# An antibody Fv against an Actinomycetes monooxygenase

The binder covered a surface of antibiotic biosynthesis monooxygenase, from Actinomycetes, formed by an arginine-bearing helical stretch, a loop mixing charged and hydrophobic residues, and a strand. All structures and binding outcomes here came from computation, not experiment.

Target sequence: MSGEVRVLVHHHAEEPEEIRRAYHEVSSALAGVPGMLGNELLESVAGRPGFVVLSRWRDLRSFLAWEQGAEHRRSTAPLRPYQDRDLPVPYAIYQVSAAY

Starting Fv: VH: EVQLQQSGPELVQPGASVKISCKTSGYDLTKHGMHWVKQSHGKSLEWIGGIYPKINEISYKQSFKDKATLTVDKSSSTAYMELNSLTSEDSAVYYCATRKELYWGQGTLVTVSA VL: DILLTQSPAILSVSPGERVSFSCRASQSVLDFLHWFQQRINGSPRLLIEYADDLASGIPSRFSGSGSGTDFTLTINSVESEDIADYYCQQSAILPQTFGSGTKLEIK

In silico complex, binder last:
């Protein structure tokens, strides 16, 4: 659907299982977030090594409301140490322009 | 423990170049990024740019693209910043800073004499 | 470029008082906002990473809060060693930028 948003946050750890554990902990705490359509943990299989947490949102407004709220900071705390600090910017926000 | 040791103060004439070194210990410059910051009179801090070895990129703030050149010597674990065509506006303290854990060097004073 | 506006420019307080520093971004920087302390003749020292993560070795009287555009650094009970300049920095959008700083003075 046009207007949906995809948020990608890059993660890295020397022990990849730490990220998987943190992701499950964070994702279980995200149940019922208004406007969140789901999320995935993606592991690189080619190119840049590491992980991406991909979240899907109904619209940009719903993501920004959550991001600016107190719940966001508490809910994502387990993953925050693993955000990839070796990238210039560890995240990207996309709006769906087309889908088939 | 990460330590960043910068080269000593520089007194230079207008039009000259200077190359500031930032020797690291406990920090792998082949994998992790290094940033450079200018601190001018009035205490303002300005990001110059950064090297990101994981993606083989160097990023500069636009105003520094023709002023600064960032390099790394991986064999000596040393990062460098060269400033060219110096003017009095380049007189400042320059810092190297790690991206991971945000450690800062002690600073290098550059004074461009009139 | 993202403008970080710090207010006030100078905070003057007595020992033991609670003090708060404000940093406002010209657009959302999510939680990619960091706080640094710089004592006279010193290098910047990380206090708070990612809005509210206390850096290793920093006393618990320091705390951070905020997300998006409005951020606060708080010292719960000011001590004399806290005399310094305080800066916010954003790392969400290149070029990275710093606020103009707030000077903390002790009365």
């Amino acid at each position: 659907m046009s207007g949906e948003v995809r948020v990608l946050v890059h993660h890295h750890a020397e022990e990849p299982e730490e990220i998987r554990r943190a992701y499950h902990e964070v994702s279980s705490a995200l149940a019922g977030v208004p406007g969140m359509l789901g999320n995935e943990l993606l592991e690189s299989v080619a190119g840049r090594p590491g992980f991406v947490v991909l979240s899907r949102w109904r619209d940009l407004r719903s993501f920004l409301a959550w991001e600016q709220g107190a719940e966001h900071r508490r809910s994502t705390a387990p993953l925050r140490p693993y955000q990839d600090r070796d990238l210039p910017v560890p995240y990207a926000i996309y709006q769906v322009s087309a889908a088939y | 423990e990460v330590q960043l040791q910068q080269s000593g103060p520089e007194l230079v004439q207008p039009g000259a170049s200077v190359k500031i070194s930032c020797k690291t210990s406990g920090y792998d410059l082949t994998k992790h990024g290094m940033h450079w910051v200018k601190q001018s009179h009035g205490k303002s801090l300005e990001w110059i740019g950064g090297i990101y070895p994981k993606i083989n990129e160097i990023s500069y703030k636009q105003s520094f693209k023709d002023k600064a050149t960032l390099t790394v010597d991986k064999s000596s674990s040393t990062a460098y910043m060269e400033l060219n065509s110096l003017t009095s506006e380049d007189s400042a303290v320059y810092y190297c800073a790690t991206r991971k854990e945000l450690y800062w060097g002690q600073g290098t004073l550059v004074t461009v004499s009139a | 470029d993202i403008l970080l506006t710090q207010s006030p420019a100078i905070l003057s307080v007595s020992p033991g008082e609670r003090v708060s520093f404000s940093c406002r971004a010209s657009q959302s920087v999510l939680d990619f906002l960091h706080w640094f302390q710089q004592r006279i003749n010193g290098s910047p020292r990380l206090l708070i990473e990612y809005a509210d993560d206390l850096a290793s070795g920093i006393p618990s009287r320091f705390s951070g809060s905020g997300s998006g555009t409005d951020f606060t650094l708080t010292i719960n009970s000011v001590e004399s060693e806290d005399i310094a300049d305080y800066y916010c920095q954003q790392s969400a959008i290149l070029p990275q930028t710093f606020g103009s700083g707030t000077k903390l003075e002790i009365k």

Binder residues are marked HC (heavy chain) or LC (light chain) and numbered sequentially along each chain. Each variant was compared with the parent, the best design up to that point.

## 1. HC Y52L and LC S28N

This pair was predicted to bind far worse. In the parent, HC Y52 in CDR-H2 rested against target L87 and P88, while LC S28 in CDR-L1 only grazed target E67. The variant gave no reliable pose. Losing the aromatic ring was a plausible cause, but the substitutions were not separated.

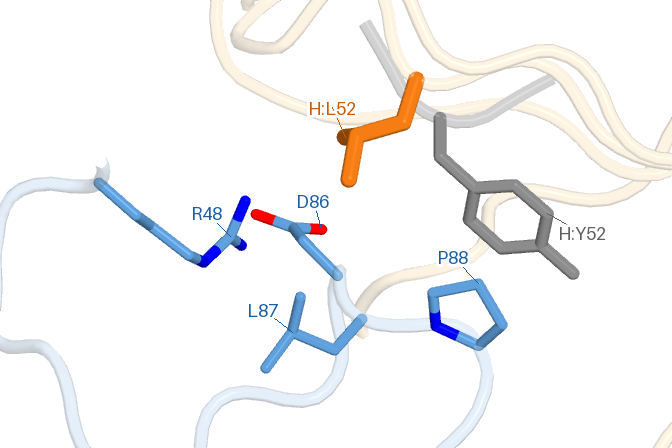
HC Y52L near target D86, L87 and P88, with the old side chain gray, the new one orange and target residues blue. In every panel, a dashed line is a polar contact in that particular model; the discussion ignores those that don't recur across predictions.

## 2. HC Y52F

With HC Y52F, predicted binding was about the same. Phenylalanine lay against target L87 and P88 as tyrosine had, suggesting that this nonpolar patch had little use for the hydroxyl. The parent was retained.

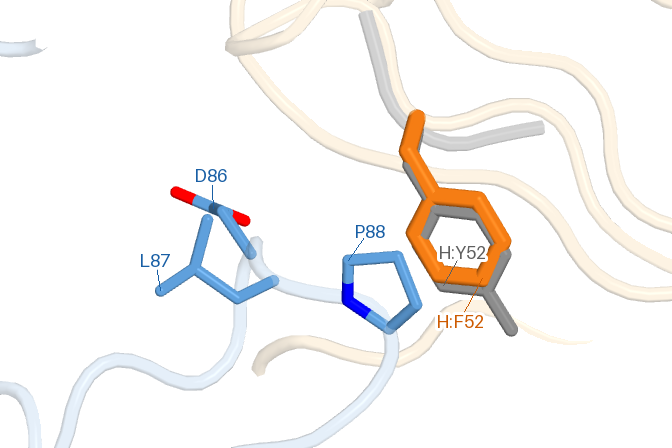
HC Y52F beside target D86, L87 and P88.

## 3. LC I93L

LC I93L left predicted binding essentially unchanged and was not kept. This CDR-L3 isoleucine had brushed target Y91, and leucine made no lasting contact. Elsewhere, HC R99 gained hydrogen bonds to the backbone of target L87 and P88, without evident benefit.

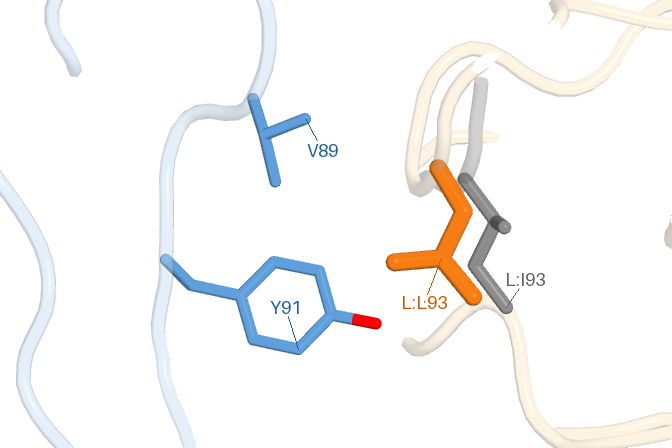
LC I93L with target V89 and Y91.

## 4. LC F32Y

The LC F32Y variant was predicted to bind better and became the parent. In CDR-L1, phenylalanine had packed against target Q83, P90 and Y91. Tyrosine stayed on P90 and Y91 and hydrogen-bonded to Q83, so its polar tip probably suited the edge of this hydrophobic patch. The LC A92 backbone also gained a hydrogen bond to target Y91, although the salt bridge from LC D31 to target R80 was among the contacts lost.

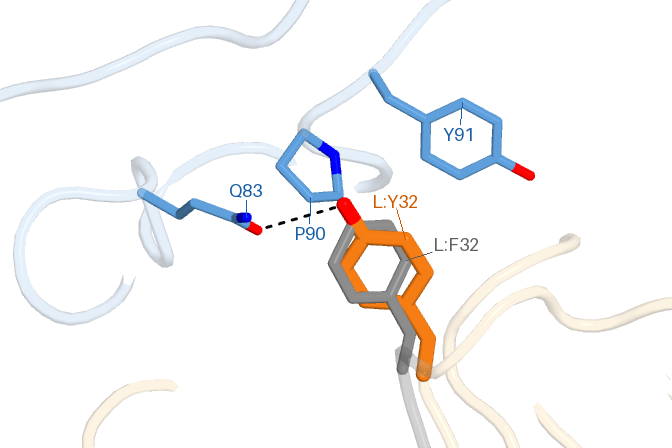
LC F32Y among target Q83, P90 and Y91.

## 5. LC D52S

Predicted binding held level with LC D52S, so the parent stayed. In CDR-L2, the aspartate's salt bridge to target R73 became a hydrogen bond from serine. A negative charge seemed unnecessary at this position.

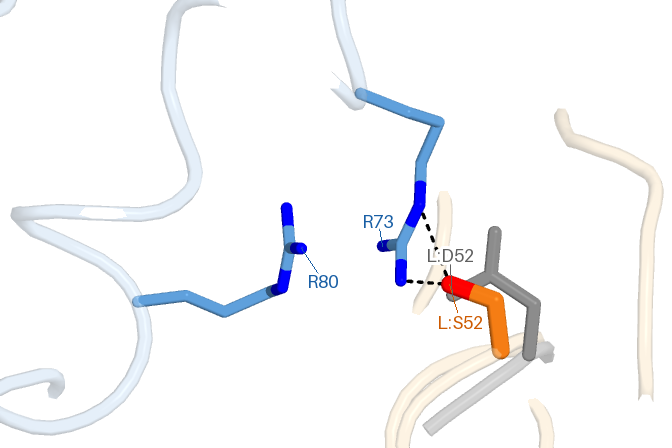
LC D52S near target R73 and R80.

## 6. HC Y52P and LC Y50R

Together, these substitutions were predicted to bind far worse. No dependable pose emerged. Proline removed the HC ring that had covered target L87 and P88. In CDR-L2, LC Y50 had packed against and hydrogen-bonded to target R85, with its backbone bonded to target R73; arginine would bring like charge to that positive surface. Either change could have been responsible.

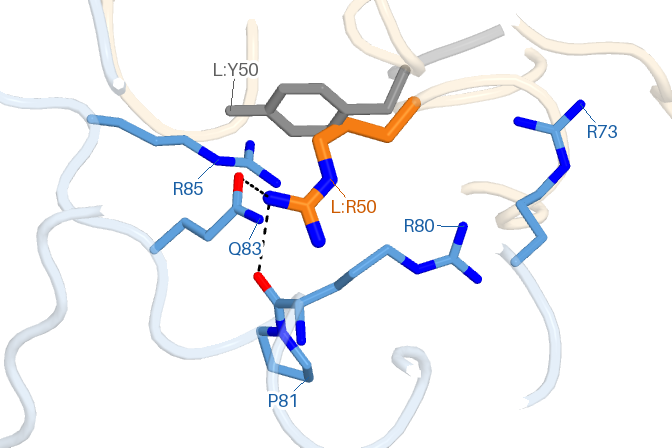
LC Y50R with target R73, R80 and R85.

## 7. HC Y52H

HC Y52H alone was predicted to bind far worse. Histidine contacted target D86, forming a hydrogen bond, in place of the tyrosine's packing on L87 and P88. HC K54 lost its salt bridge to target D84, and HC I55 left target L87. New LC hydrogen bonds did not compensate. The smaller, more polar ring apparently could not hold CDR-H2 against the hydrophobic patch.

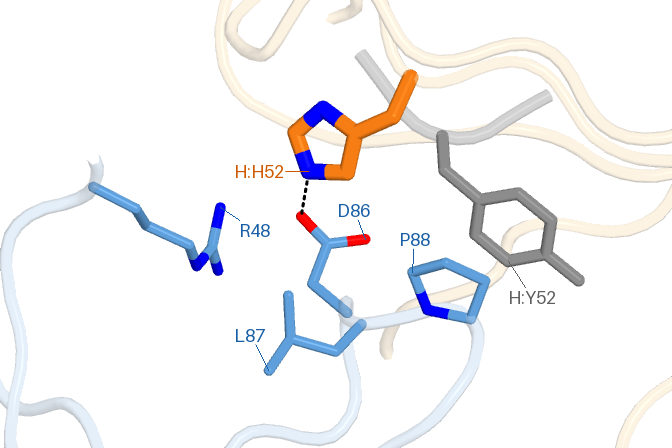
HC Y52H beside target D86, L87 and P88.

## 8. LC Q96Y

With LC Q96Y, the design was predicted to bind better, and the substitution was carried forward. Glutamine in CDR-L3 had made no stable contact, whereas tyrosine hydrogen-bonded to the backbone of target P88. LC L94 also settled against P88 and HC K100 against target R85, though HC Y52 left target L87. The bulkier side chain probably helped seat the target loop.

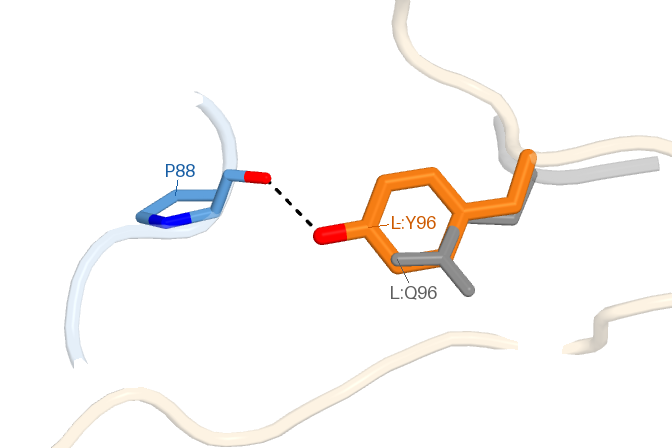
LC Q96Y next to target P88.

## 9. LC S91T

LC S91T made no real difference to predicted binding and was dropped. Both serine and threonine in CDR-L3 only skimmed target P88 and V89, so the added methyl apparently found little to engage.

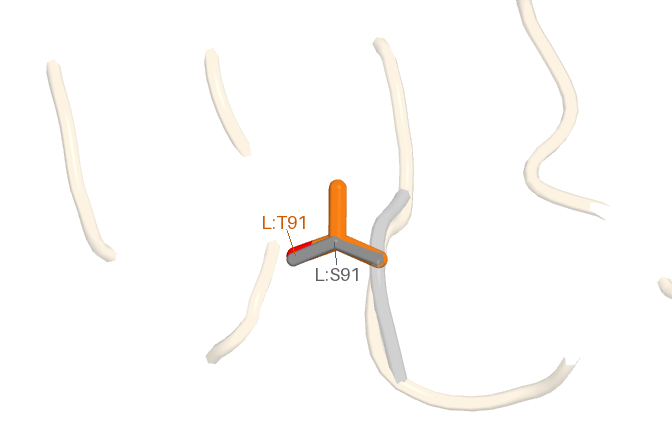
LC S91T, with no target residue close enough to be drawn.

## 10. LC L30R and LC D52T

This combination was predicted to bind about as well as the parent, which was retained. In CDR-L1, arginine preserved the leucine's packing on target E67 and Y91 and added a salt bridge to E67. LC T52 replaced the salt bridge to target R73 with a hydrogen bond and packing. Meanwhile LC Y50 lost target R85, and gains and losses may have cancelled.

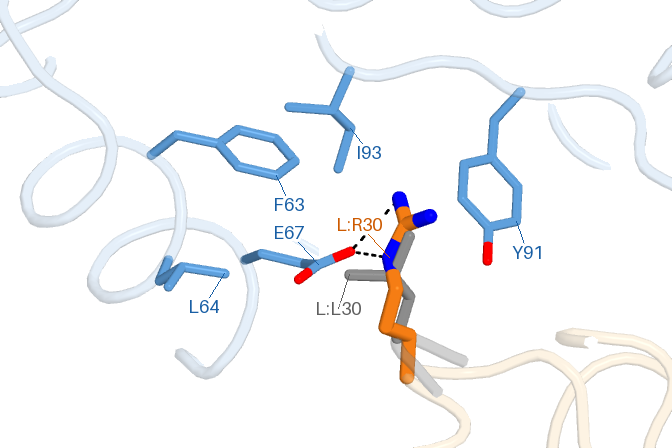
LC L30R near target F63, E67 and Y91.

## 11. LC D53E and LC Y96F

Pairing LC D53E with LC Y96F left predicted binding much the same, and neither was kept. In CDR-L2, aspartate had formed salt bridges with target R73 and R80; glutamate kept only R80. LC F96 could not hydrogen-bond to the target P88 backbone and only grazed P88 and V89. That bond therefore looked dispensable with a ring still present, although the pairing left this uncertain.

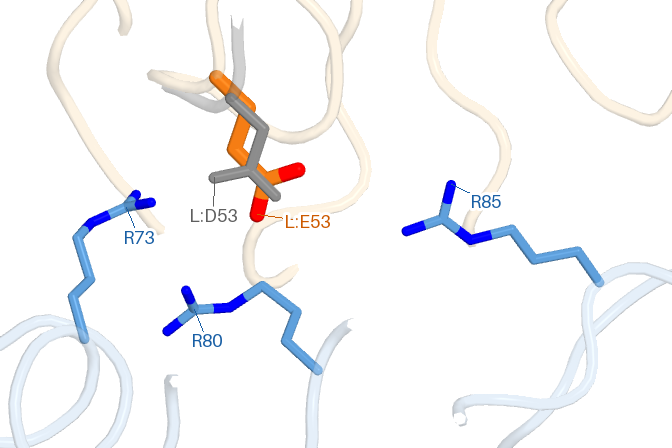
LC D53E with target R73, R80 and R85.

## 12. LC Y32F

The reversion LC Y32F was predicted to bind worse. Phenylalanine still lay on target P90 and Y91 but lost both the hydrogen bond and the packing with Q83. This supported a real role for the hydroxyl, and tyrosine stayed.

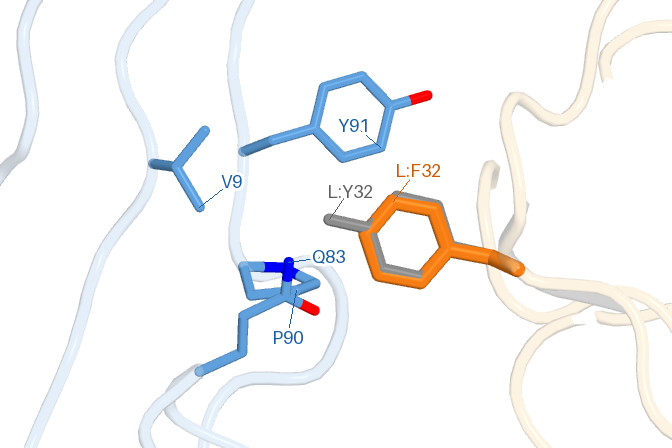
LC Y32F among target Q83, P90 and Y91.

## 13. LC Y96N

The variant carrying LC Y96N was predicted to bind far worse. Asparagine lost the hydrogen bond to the target P88 backbone and made no persistent contact. LC L94 also left P88, and HC K100 left target R85. Since the same contacts had disappeared in the tolerated phenylalanine variant, they did not explain the drop; missing aromatic bulk was the likelier cause.

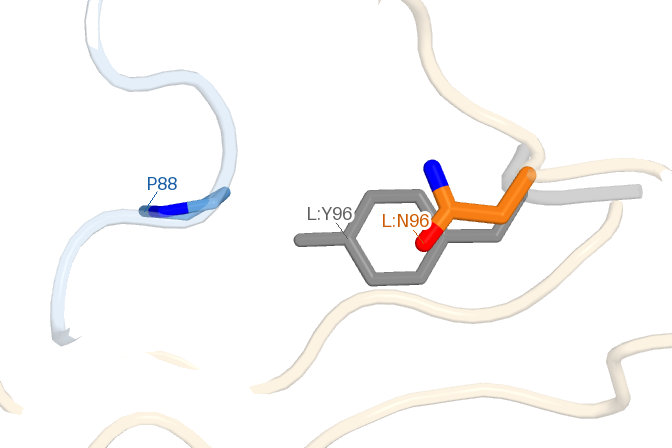
LC Y96N next to target P88.

## 14. LC A51V and LC D52A

These neighboring substitutions gave a variant predicted to bind better, which became the parent. In CDR-L2, LC A51 had made no consistent contact, but valine packed against target R73. LC A52 gave up the salt bridge and scarcely reached that arginine. Hydrogen bonds from HC R99 to the target P88 backbone and from LC Y50 to target R85 were also lost. Nonpolar contact along R73 may have outweighed these losses, but neither substitution was tested alone.

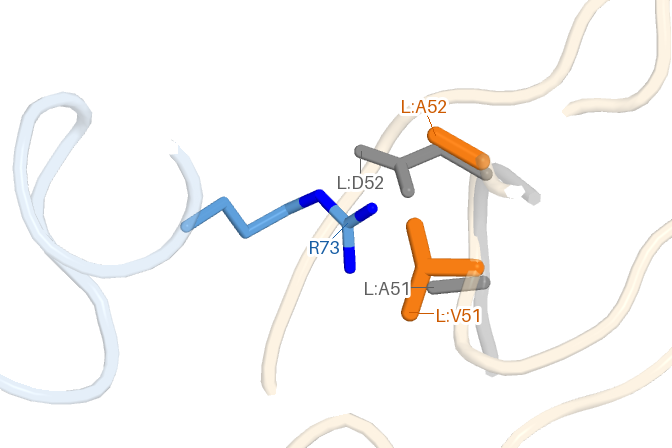
LC A51V and LC D52A beside target R73.

## 15. LC A52S and LC I93Q

No clear change in predicted binding followed LC A52S with LC I93Q. Serine added a hydrogen bond to target R73, while glutamine traded a glancing contact with target Y91 for one with V89. Both positions again appeared tolerant, and the parent stood.

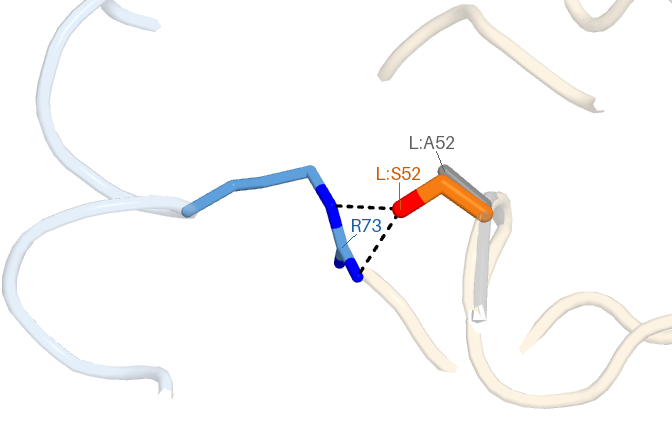
LC A52S beside target R73.

## 16. HC Y52F

Revisited in the current parent, HC Y52F was predicted to bind about equally well. Either ring covered target L87 and P88, again suggesting that the hydroxyl contributed little. Tyrosine was retained.

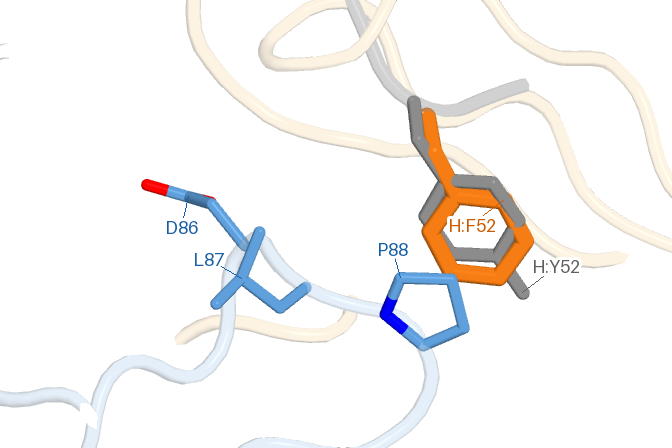
HC Y52F against target D86, L87 and P88.

## The resulting design

The best design came from variant 14 and carried LC F32Y, A51V, D52A and Q96Y. It was predicted to bind far better than the starting Fv, with a confidently modelled interface.

Final Fv: VH: EVQLQQSGPELVQPGASVKISCKTSGYDLTKHGMHWVKQSHGKSLEWIGGIYPKINEISYKQSFKDKATLTVDKSSSTAYMELNSLTSEDSAVYYCATRKELYWGQGTLVTVSA VL: DILLTQSPAILSVSPGERVSFSCRASQSVLDYLHWFQQRINGSPRLLIEYVADLASGIPSRFSGSGSGTDFTLTINSVESEDIADYYCQQSAILPYTFGSGTKLEIK

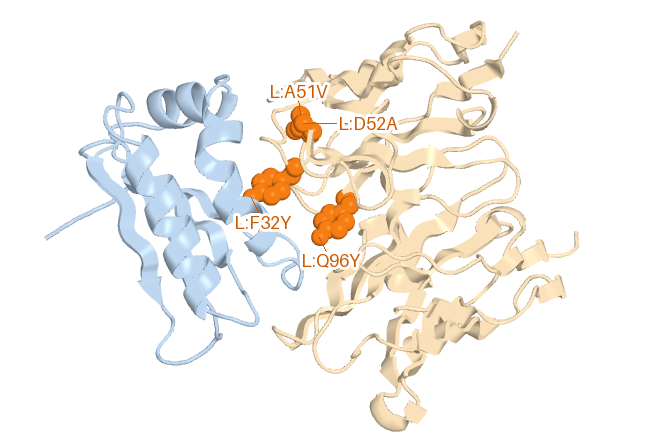
The whole final complex, with the target pale blue, the binder pale orange and side chains that differ from the start as orange spheres.

## What the predictions favored

The predictions favored aromatic side chains along the target's Q83 to Y91 stretch: tyrosine or phenylalanine at HC 52 over L87 and P88, tyrosine at LC 32 to reach Q83 while covering P90 and Y91, and tyrosine, or possibly phenylalanine, at LC 96 beside P88.

At target R73, they favored valine at LC 51 paired with alanine or serine at LC 52, where no charge seemed necessary. Salt bridges remained from LC D31 to R73, LC D53 to R73 and R80, LC E49 to R85, and HC K54 to D84, though none of these was tested in isolation. LC 91 and LC 93 offered no gain with the residues tried.

The clearest things to avoid were smaller polar replacements for the rings, namely histidine at HC 52 and asparagine at LC 96, and loss of the LC Y32 hydroxyl. Leucine or proline at HC 52 and arginine at LC 50 were also suspect, but appeared only in paired substitutions.